# Fitting a nanobody to a RelE/ParE family toxin

A helical leucine, ringed by binder side chains, stands out at this site on a type II toxin-antitoxin system RelE/ParE family toxin from Parabacteroides. Nothing here is measured: every structure and every effect on binding is computed.

Target sequence: MAVNVFNAMVDAADRLALFPQMGEVVDLLSGRMKCYRSLIEGNYKIIYYEENNIVNIALIWDCRQNPLRLLDKLK

Starting nanobody (VHH): QVQLVESGGRLVQTGGSLRLSCAASGDTFRIRMMGWFRQAPGKEREFVAAILSRRDTTYYADSVAGRFTISRDNAKNTVALQMNSLKPEDTAIYYCAAAKLLRGFVYRLYWGQGTQVTVSS

A model of the two together, with the target as the first chain:
């Protein structure tokens, strides 16, 4: 992974942590115990949720990979 | 724990300028992002501006872009918000916020007490 891609992913995660409502609610996960949201940074989709001032990045997914297994990686 | 203390809020006239400051103290290790939000009476709290700790990258809400500038003193864990060309709609309580990386991919949010900015016509 190129240094610029890594830095972009870390910057996106750090930015997201202050503004957790920035991503869209993930309707496919709406029946789960957590309200998951997602946003896209470059070629990466970041799946996360926030509760009680704690922001949890559940998954950083490379959109160039097979999307069929995305749901299996989330609880 | 992290304490955030805002200062600088006051009454100013339309077209005026104001500088807010926020100092972080306590366990400030791994603060990854600091920024400003604001809330007018009866409205939801909204994002204003933020700055990354790892680099000088800044972010602004569309409503303030070009008028507000956020800056950071890395050595002091202090962020400032320079607010120019102020408008009545900028009237709000301004809150400092920080995101601290706890471990892995988990962040804790911290909020200051707020400082009132009032822009009169």
């Amino acid at each position: 992974m190129a240094v610029n891609v890594f830095n972009a992913m870390v910057d996106a995660a750090d930015r997201l942590a202050l503004f957790p409502q920035m991503g869209e609610v993930v309707d496919l996960l709406s029946g789960r115990m957590k309200c998951y949201r997602s946003l896209i940074e470059g070629n990466y989709k970041i799946i996360y949720y926030e509760e009680n001032n704690i922001v949890n990045i559940a998954l950083i997914w490379d959109c160039r990979q097979n999307p069929l297994r995305l749901l299996d990686k989330l609880k | 724990q992290v304490q955030l203390v805002e200062s600088g809020g006051r009454l100013v006239q339309t077209g005026g300028s104001l500088r807010l400051s926020c100092a972080a103290s306590g366990d400030t290790f791994r603060i990854r992002m600091m920024g400003w939000f604001r809330q007018a009476p009866g409205k939801e709290r909204e994002f204003v501006a933020a700055i990354l700790s790892r680099r000088d990258t800044t972010y602004y809400a569309d409503s303030v872009a070009g008028r507000f500038t956020i800056s950071r003193d890395n050595a002091k864990n202090t962020v400032a918000l320079q607010m120019n060309s102020l408008k009545p709609e900028d009237t709000a309580i301004y809150y400092c916020a920080a995101a601290k990386l706890l471990r892995g991919f988990v962040y804790r949010l911290y909020w200051g007490q707020g400082t009132q900015v009032t822009v009169s016509s």

Numbering runs sequentially along each chain and follows no antibody scheme. The leucine is target L18, which starts out against binder M33, F37, A99 and L109. Nearby, target D14 meets binder R32 and Y107, while the backbone of the binder's CDR3 loop hydrogen-bonds to target N53, V55 and I57. Each round modifies the incumbent, the best design so far.

## Round 1

Is L109S predicted to favour binding or disfavour it?

It favours it, and the variant becomes the incumbent. In CDR3, leucine rests against target L18, P20, N53 and V55, whereas serine keeps only the backbone hydrogen bond with N53. Elsewhere, binder A97 meets target L18 and binder R54 bonds to the backbone of target N7, though binder R55 stops packing against target D11. These adjustments may outweigh the lost packing.

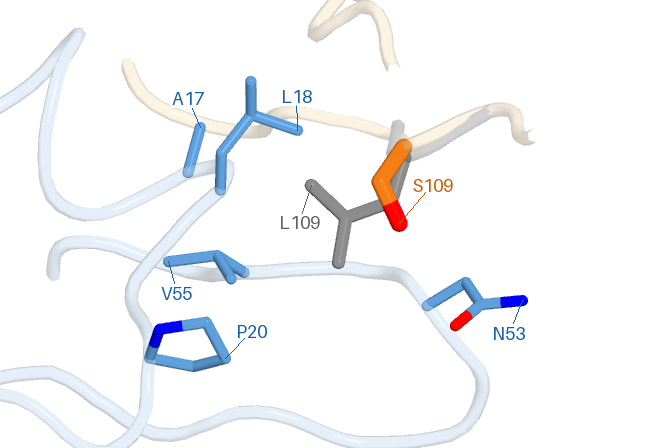
L109S beside target L18, P20, N53 and V55, with the old side chain gray, the new one orange and target residues blue. The close-ups each come from a single predicted structure, whose polar contacts are dashed; the discussion ignores those that don't recur across predictions.

## Round 2

Which better describes the modelled R32K, A97G variant: a stronger binder than the incumbent, or a weaker one?

A weaker one. In CDR1, lysine still touches target D14 but lacks arginine's salt bridge. In CDR3, glycine gives up most of alanine's contact with target L18, which binder W111 now meets. Arginine's broad charged group may suit the aspartate better, but either substitution could be responsible.

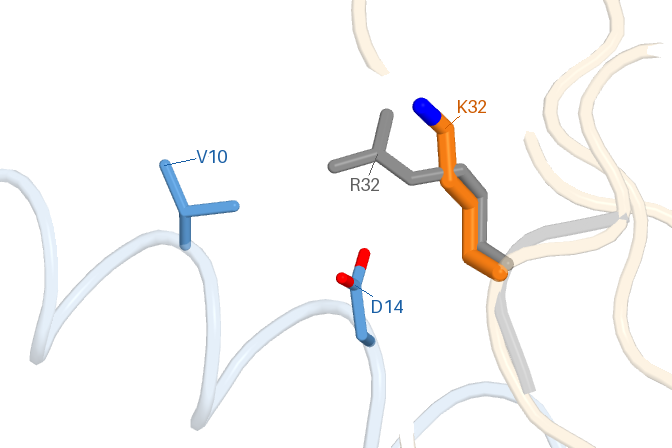
R32K beside target V10 and D14.

## Round 3

Is the S53W, F105E variant expected to hold onto the target as well as before?

No, far less well, and it has no reliable pose. In the incumbent, CDR2's S53 makes no lasting contact, while CDR3's F105 lies against target I57 and pairs with its backbone. A bulky tryptophan or a charge near that isoleucine could be disruptive, and the two cannot be separated here.

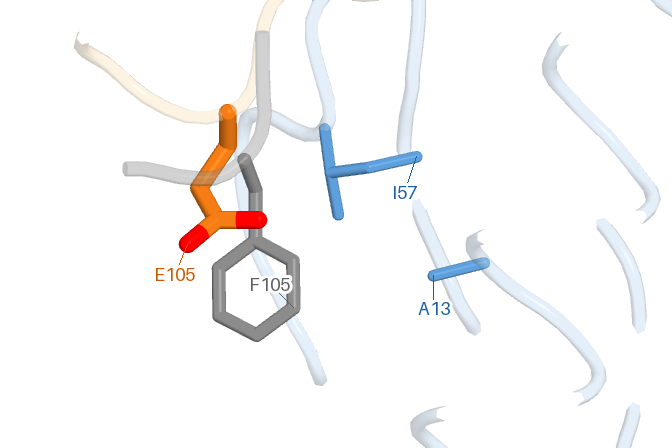
F105E, overlaid on the incumbent's pose, beside target A13 and I57.

## Round 4

Do L52G and R55G favour predicted binding or disfavour it?

They favour it, and both are carried forward. These CDR2 glycines remove L52's packing against target D11, along with R55's salt bridge to D11 and contact with target N7. Binder R54 also lets go of target N7 and V10, while binder M33 reaches target D14. So much lost contact does not readily explain a gain, though a trimmed, flexible loop might let the rest seat better.

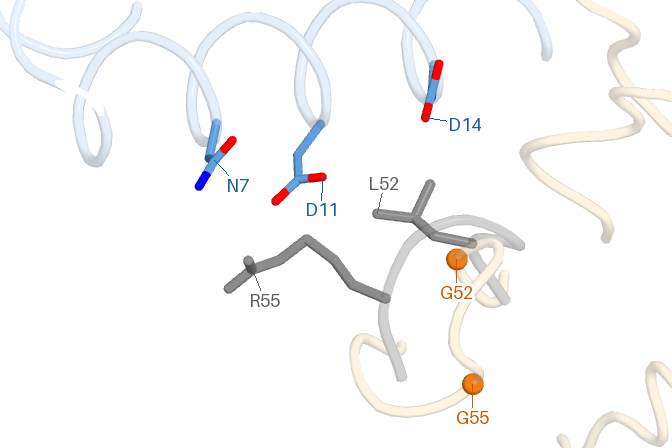
L52G and R55G beside target N7, D11 and D14.

## Round 5

With R108E and S109D, is the computed binder stronger than the incumbent, or weaker?

Much weaker, with no dependable placement on the target. The incumbent's R108 leans on target I54, and its S109 pairs with the backbone of target N53. Adjacent acids in this part of CDR3 may be repelled by target E50, although neither is tested alone.

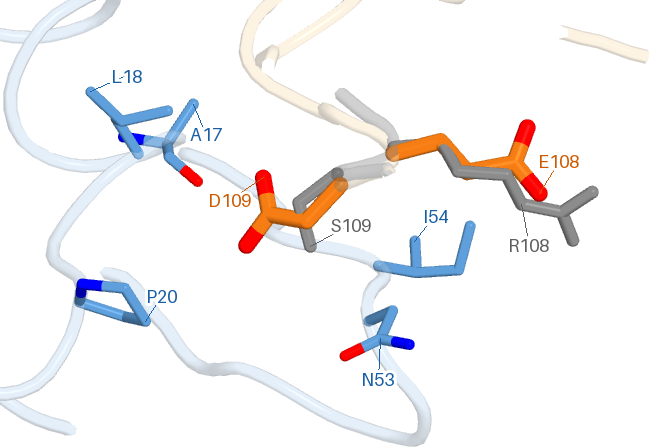
R108E and S109D, overlaid on the incumbent's pose, beside target L18, P20, N53 and I54.

## Round 6

Does the Y107N variant, as modelled, still hold onto the target as well?

No, it holds on far less well, and no convincing pose emerges. This CDR3 tyrosine covers target A13, D14 and A17, hydrogen-bonds to D14 and pairs with the backbone of target V55. Asparagine is probably too small and polar to replace a ring that links helix and strand.

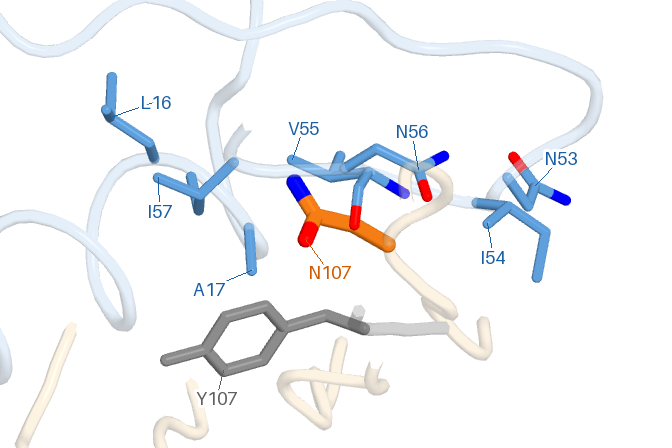
Y107N, overlaid on the incumbent's pose, beside target A17, V55 and I57.

## Round 7

Are A99V and S109R predicted to help binding or hinder it?

Neither, it seems, so the incumbent stays. In CDR3, valine touches target A17 and L18 just as alanine does. Arginine adds a salt bridge to target E50, packing against L18 and P20, and hydrogen bonds to N53 and the L18 backbone. The extra contacts bring no net gain, perhaps because valine's bulk offsets them.

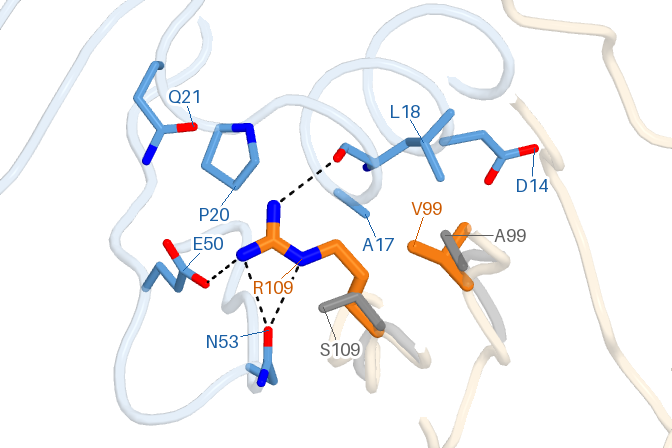
A99V and S109R beside target A17, L18, P20, E50 and N53.

## Round 8

Which better describes the Y59E variant in the prediction: a stronger binder, or a weaker one?

Neither; it binds about equivalently and is not kept. The CDR2 tyrosine lies against target R15, and glutamate swaps that packing for a salt bridge. Charges must shed water to pair, which may leave little net benefit.

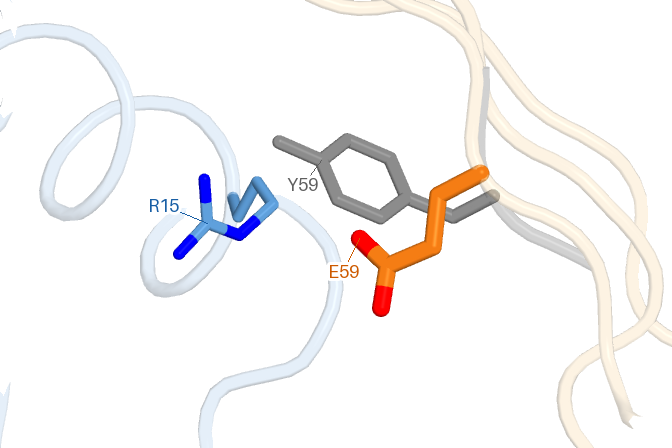
Y59E beside target R15.

## Round 9

Is the R32Y variant expected to keep the incumbent's grip?

No, it holds on much less well, and its position becomes uncertain. The substitution removes the positive charge that CDR1 offers target D14. A rigid, neutral ring cannot form that salt bridge and may also fit poorly where arginine can bend.

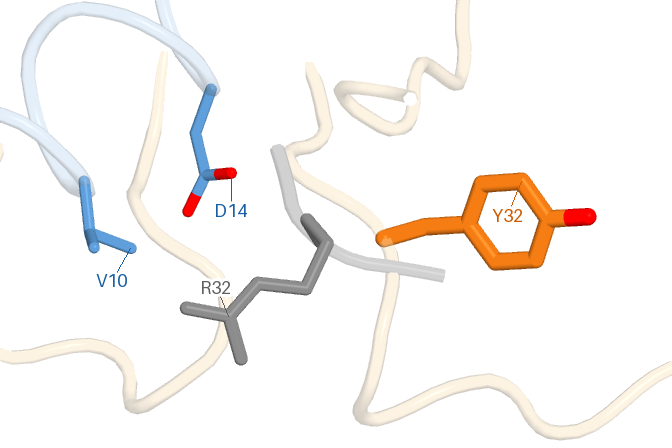
R32Y, overlaid on the incumbent's pose, beside target V10 and D14.

## Round 10

Does Y107M favour computed binding or disfavour it?

It strongly disfavours it. Methionine retains contact with target D14 and A17 and the backbone bond to V55, but loses the packing against A13 and the hydrogen bond to D14. Binder A99 also parts from target A17. Hydrophobic bulk alone seems insufficient, which points to tyrosine's ring, its hydroxyl or both.

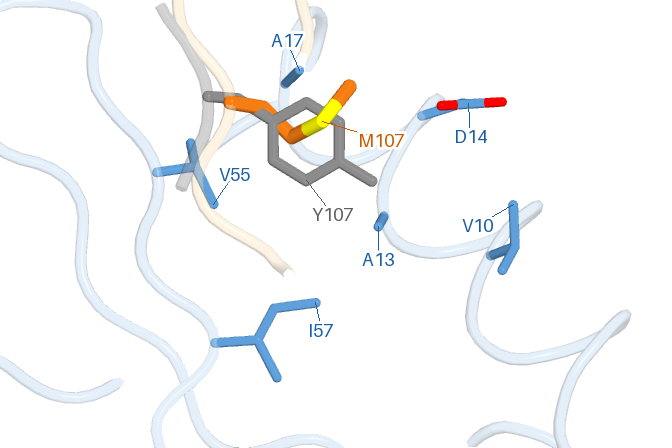
Y107M beside target A13, D14, A17 and V55.

## Round 11

Is the A97T, Y107N variant predicted to be a stronger binder or a weaker one?

A far weaker one, lacking a trustworthy pose. Binder A97, at the base of CDR3, now only grazes target L18, while Y107N again strips the ring from the target helix. That substitution is very damaging alone, so it probably explains the result, and threonine offers no rescue.

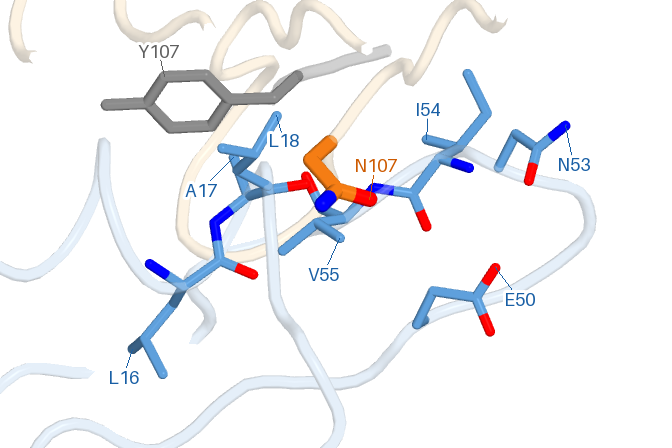
Y107N, overlaid on the incumbent's pose, beside target A17, L18, N53 and V55.

## Round 12

With R108P and S109V, does the modelled nanobody hold on as well as before?

No, far less well, and it cannot be placed reliably. The incumbent's R108 touches target I54 and its S109 bonds to the backbone of target N53. Proline restricts the backbone and could distort CDR3's pairing with the target strand, though valine may contribute too.

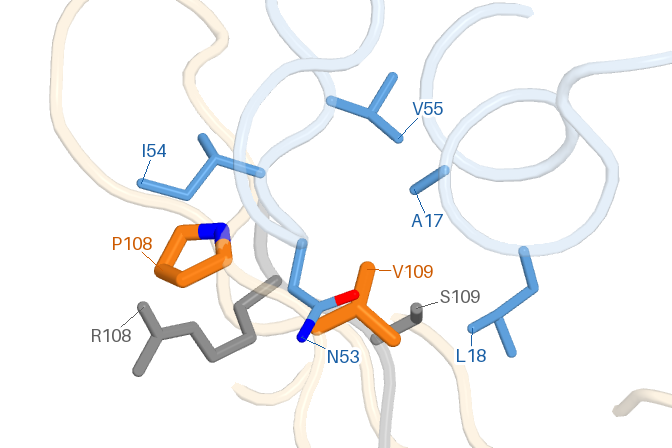
R108P and S109V, overlaid on the incumbent's pose, beside target N53, I54 and V55.

## Round 13

Are R32N and R54K expected to favour binding or disfavour it?

They disfavour it. Asparagine still touches target D14 but offers a neutral hydrogen bond in place of the salt bridge. At CDR2 position 54, neither arginine nor lysine has a persistent target contact at this stage. The lost charge pair is therefore the likelier cause, though it is not isolated.

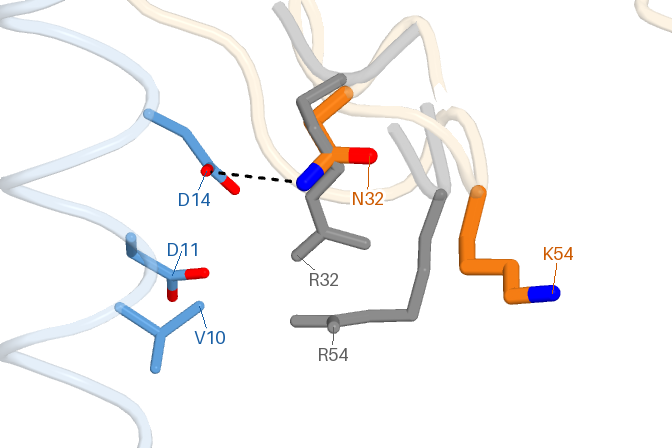
R32N and R54K beside target V10, D11 and D14.

## Round 14

Which better describes the computed Y59R variant: stronger than the incumbent, or weaker?

Neither; it binds about as well, and tyrosine stays. Arginine keeps the packing against target R15 while bringing a like charge close to it. Since tyrosine, glutamate and arginine fare alike, charge seems to matter little at this CDR2 position.

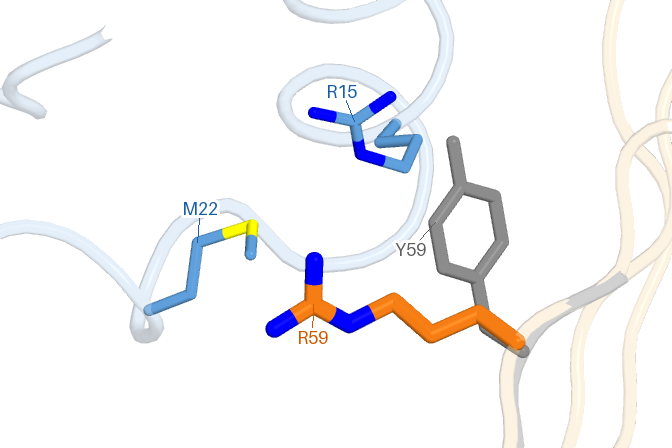
Y59R beside target R15 and M22.

## Round 15

Is the A98G variant predicted to hold onto the target as well as before?

Yes, about as well, and the incumbent stands. Alanine and glycine both merely brush target L18 from this CDR3 position, so the deleted methyl group probably does little at the interface.

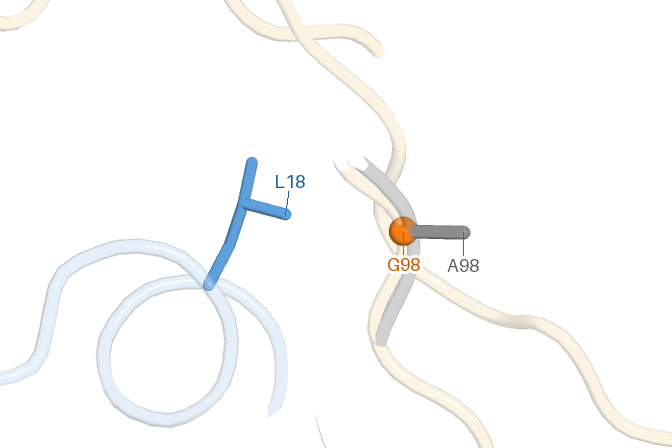
A98G beside target L18.

## Round 16

Do F105D and S109R favour modelled binding or disfavour it?

They favour it, and both enter the incumbent. Aspartate gives up phenylalanine's packing against target V10, A13 and I57 but keeps the backbone bond to I57. Arginine bridges to target E50, lies along L18, P20 and N53, and hydrogen-bonds to N53 and the L18 backbone. Binder Y107 gains a hydrogen bond to the backbone of target D14, and binder W111 gains one to target N53.

Arginine's contacts are an appealing explanation, yet it brings no gain alongside A99V, so the credit belongs to the pair.

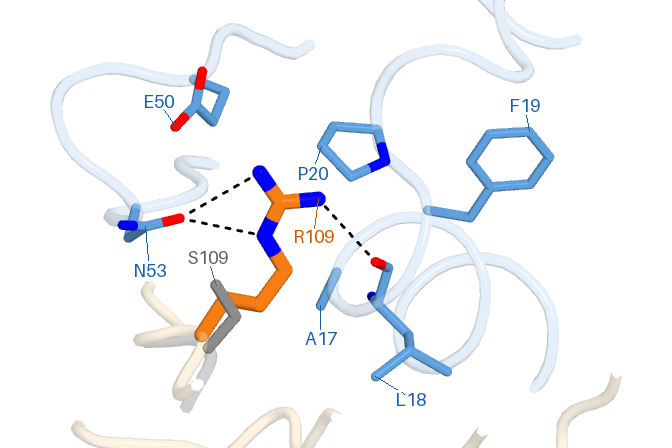
S109R beside target L18, P20, E50 and N53.

## Round 17

Is the M33W, M34V variant expected to be a stronger binder or a weaker one?

A weaker one. In CDR1, tryptophan meets target D14, R15 and L18 as methionine does, and position 34 hardly reaches L18 with either side chain. Binder Y59 even gains a hydrogen bond to target R15. The contacts do not explain the decline, though crowding or altered loop support might.

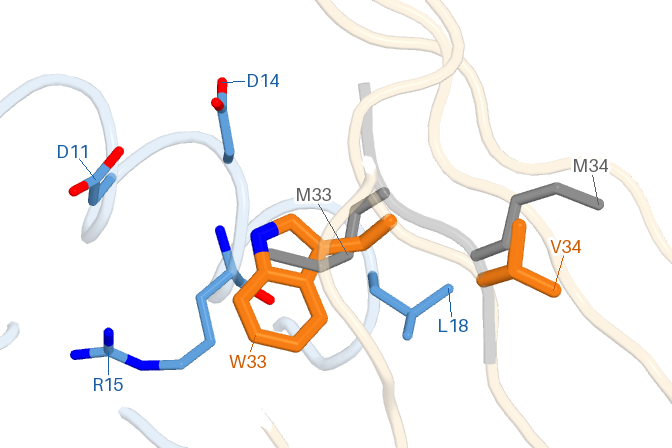
M33W and M34V beside target D14, R15 and L18.

## What does this target want from a binder?

The best design comes from round 16 and carries L52G, R55G, F105D and L109R, the last by way of serine. It is predicted to bind far better than the starting nanobody, with moderate confidence in the modelled interface.

Final sequence: QVQLVESGGRLVQTGGSLRLSCAASGDTFRIRMMGWFRQAPGKEREFVAAIGSRGDTTYYADSVAGRFTISRDNAKNTVALQMNSLKPEDTAIYYCAAAKLLRGDVYRRYWGQGTQVTVSS

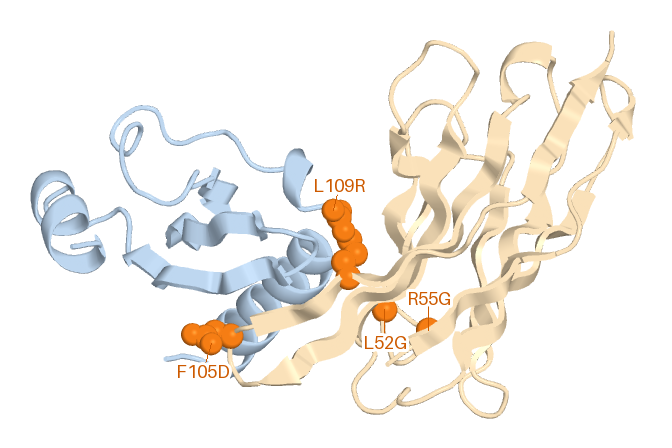
The whole final complex, with the target pale blue, the binder pale orange and side chains that differ from the start as orange spheres.

Most clearly, the predictions favour arginine at binder position 32, pairing with target D14, and tyrosine at 107, covering the helix and hydrogen-bonding to the same aspartate. Every variant that replaces either fares worse. Binder M33, F37, F47 and A99 supply a hydrophobic surface for target L18 and F19, though none is tested alone.

The favoured designs also keep the backbone bonds from binder positions 105, 107 and 109 to target I57, V55 and N53. Aspartate at 105 does well together with arginine at 109, which reaches target E50. In CDR2, the predictions favour glycines at 52 and 55 as a pair and tolerate either charge at 59.

Besides replacing binder R32 or Y107, the changes they argue against are S53W with F105E, R108E with S109D, R108P with S109V, and M33W with M34V. Extra contacts alone are a poor guide to predicted binding here.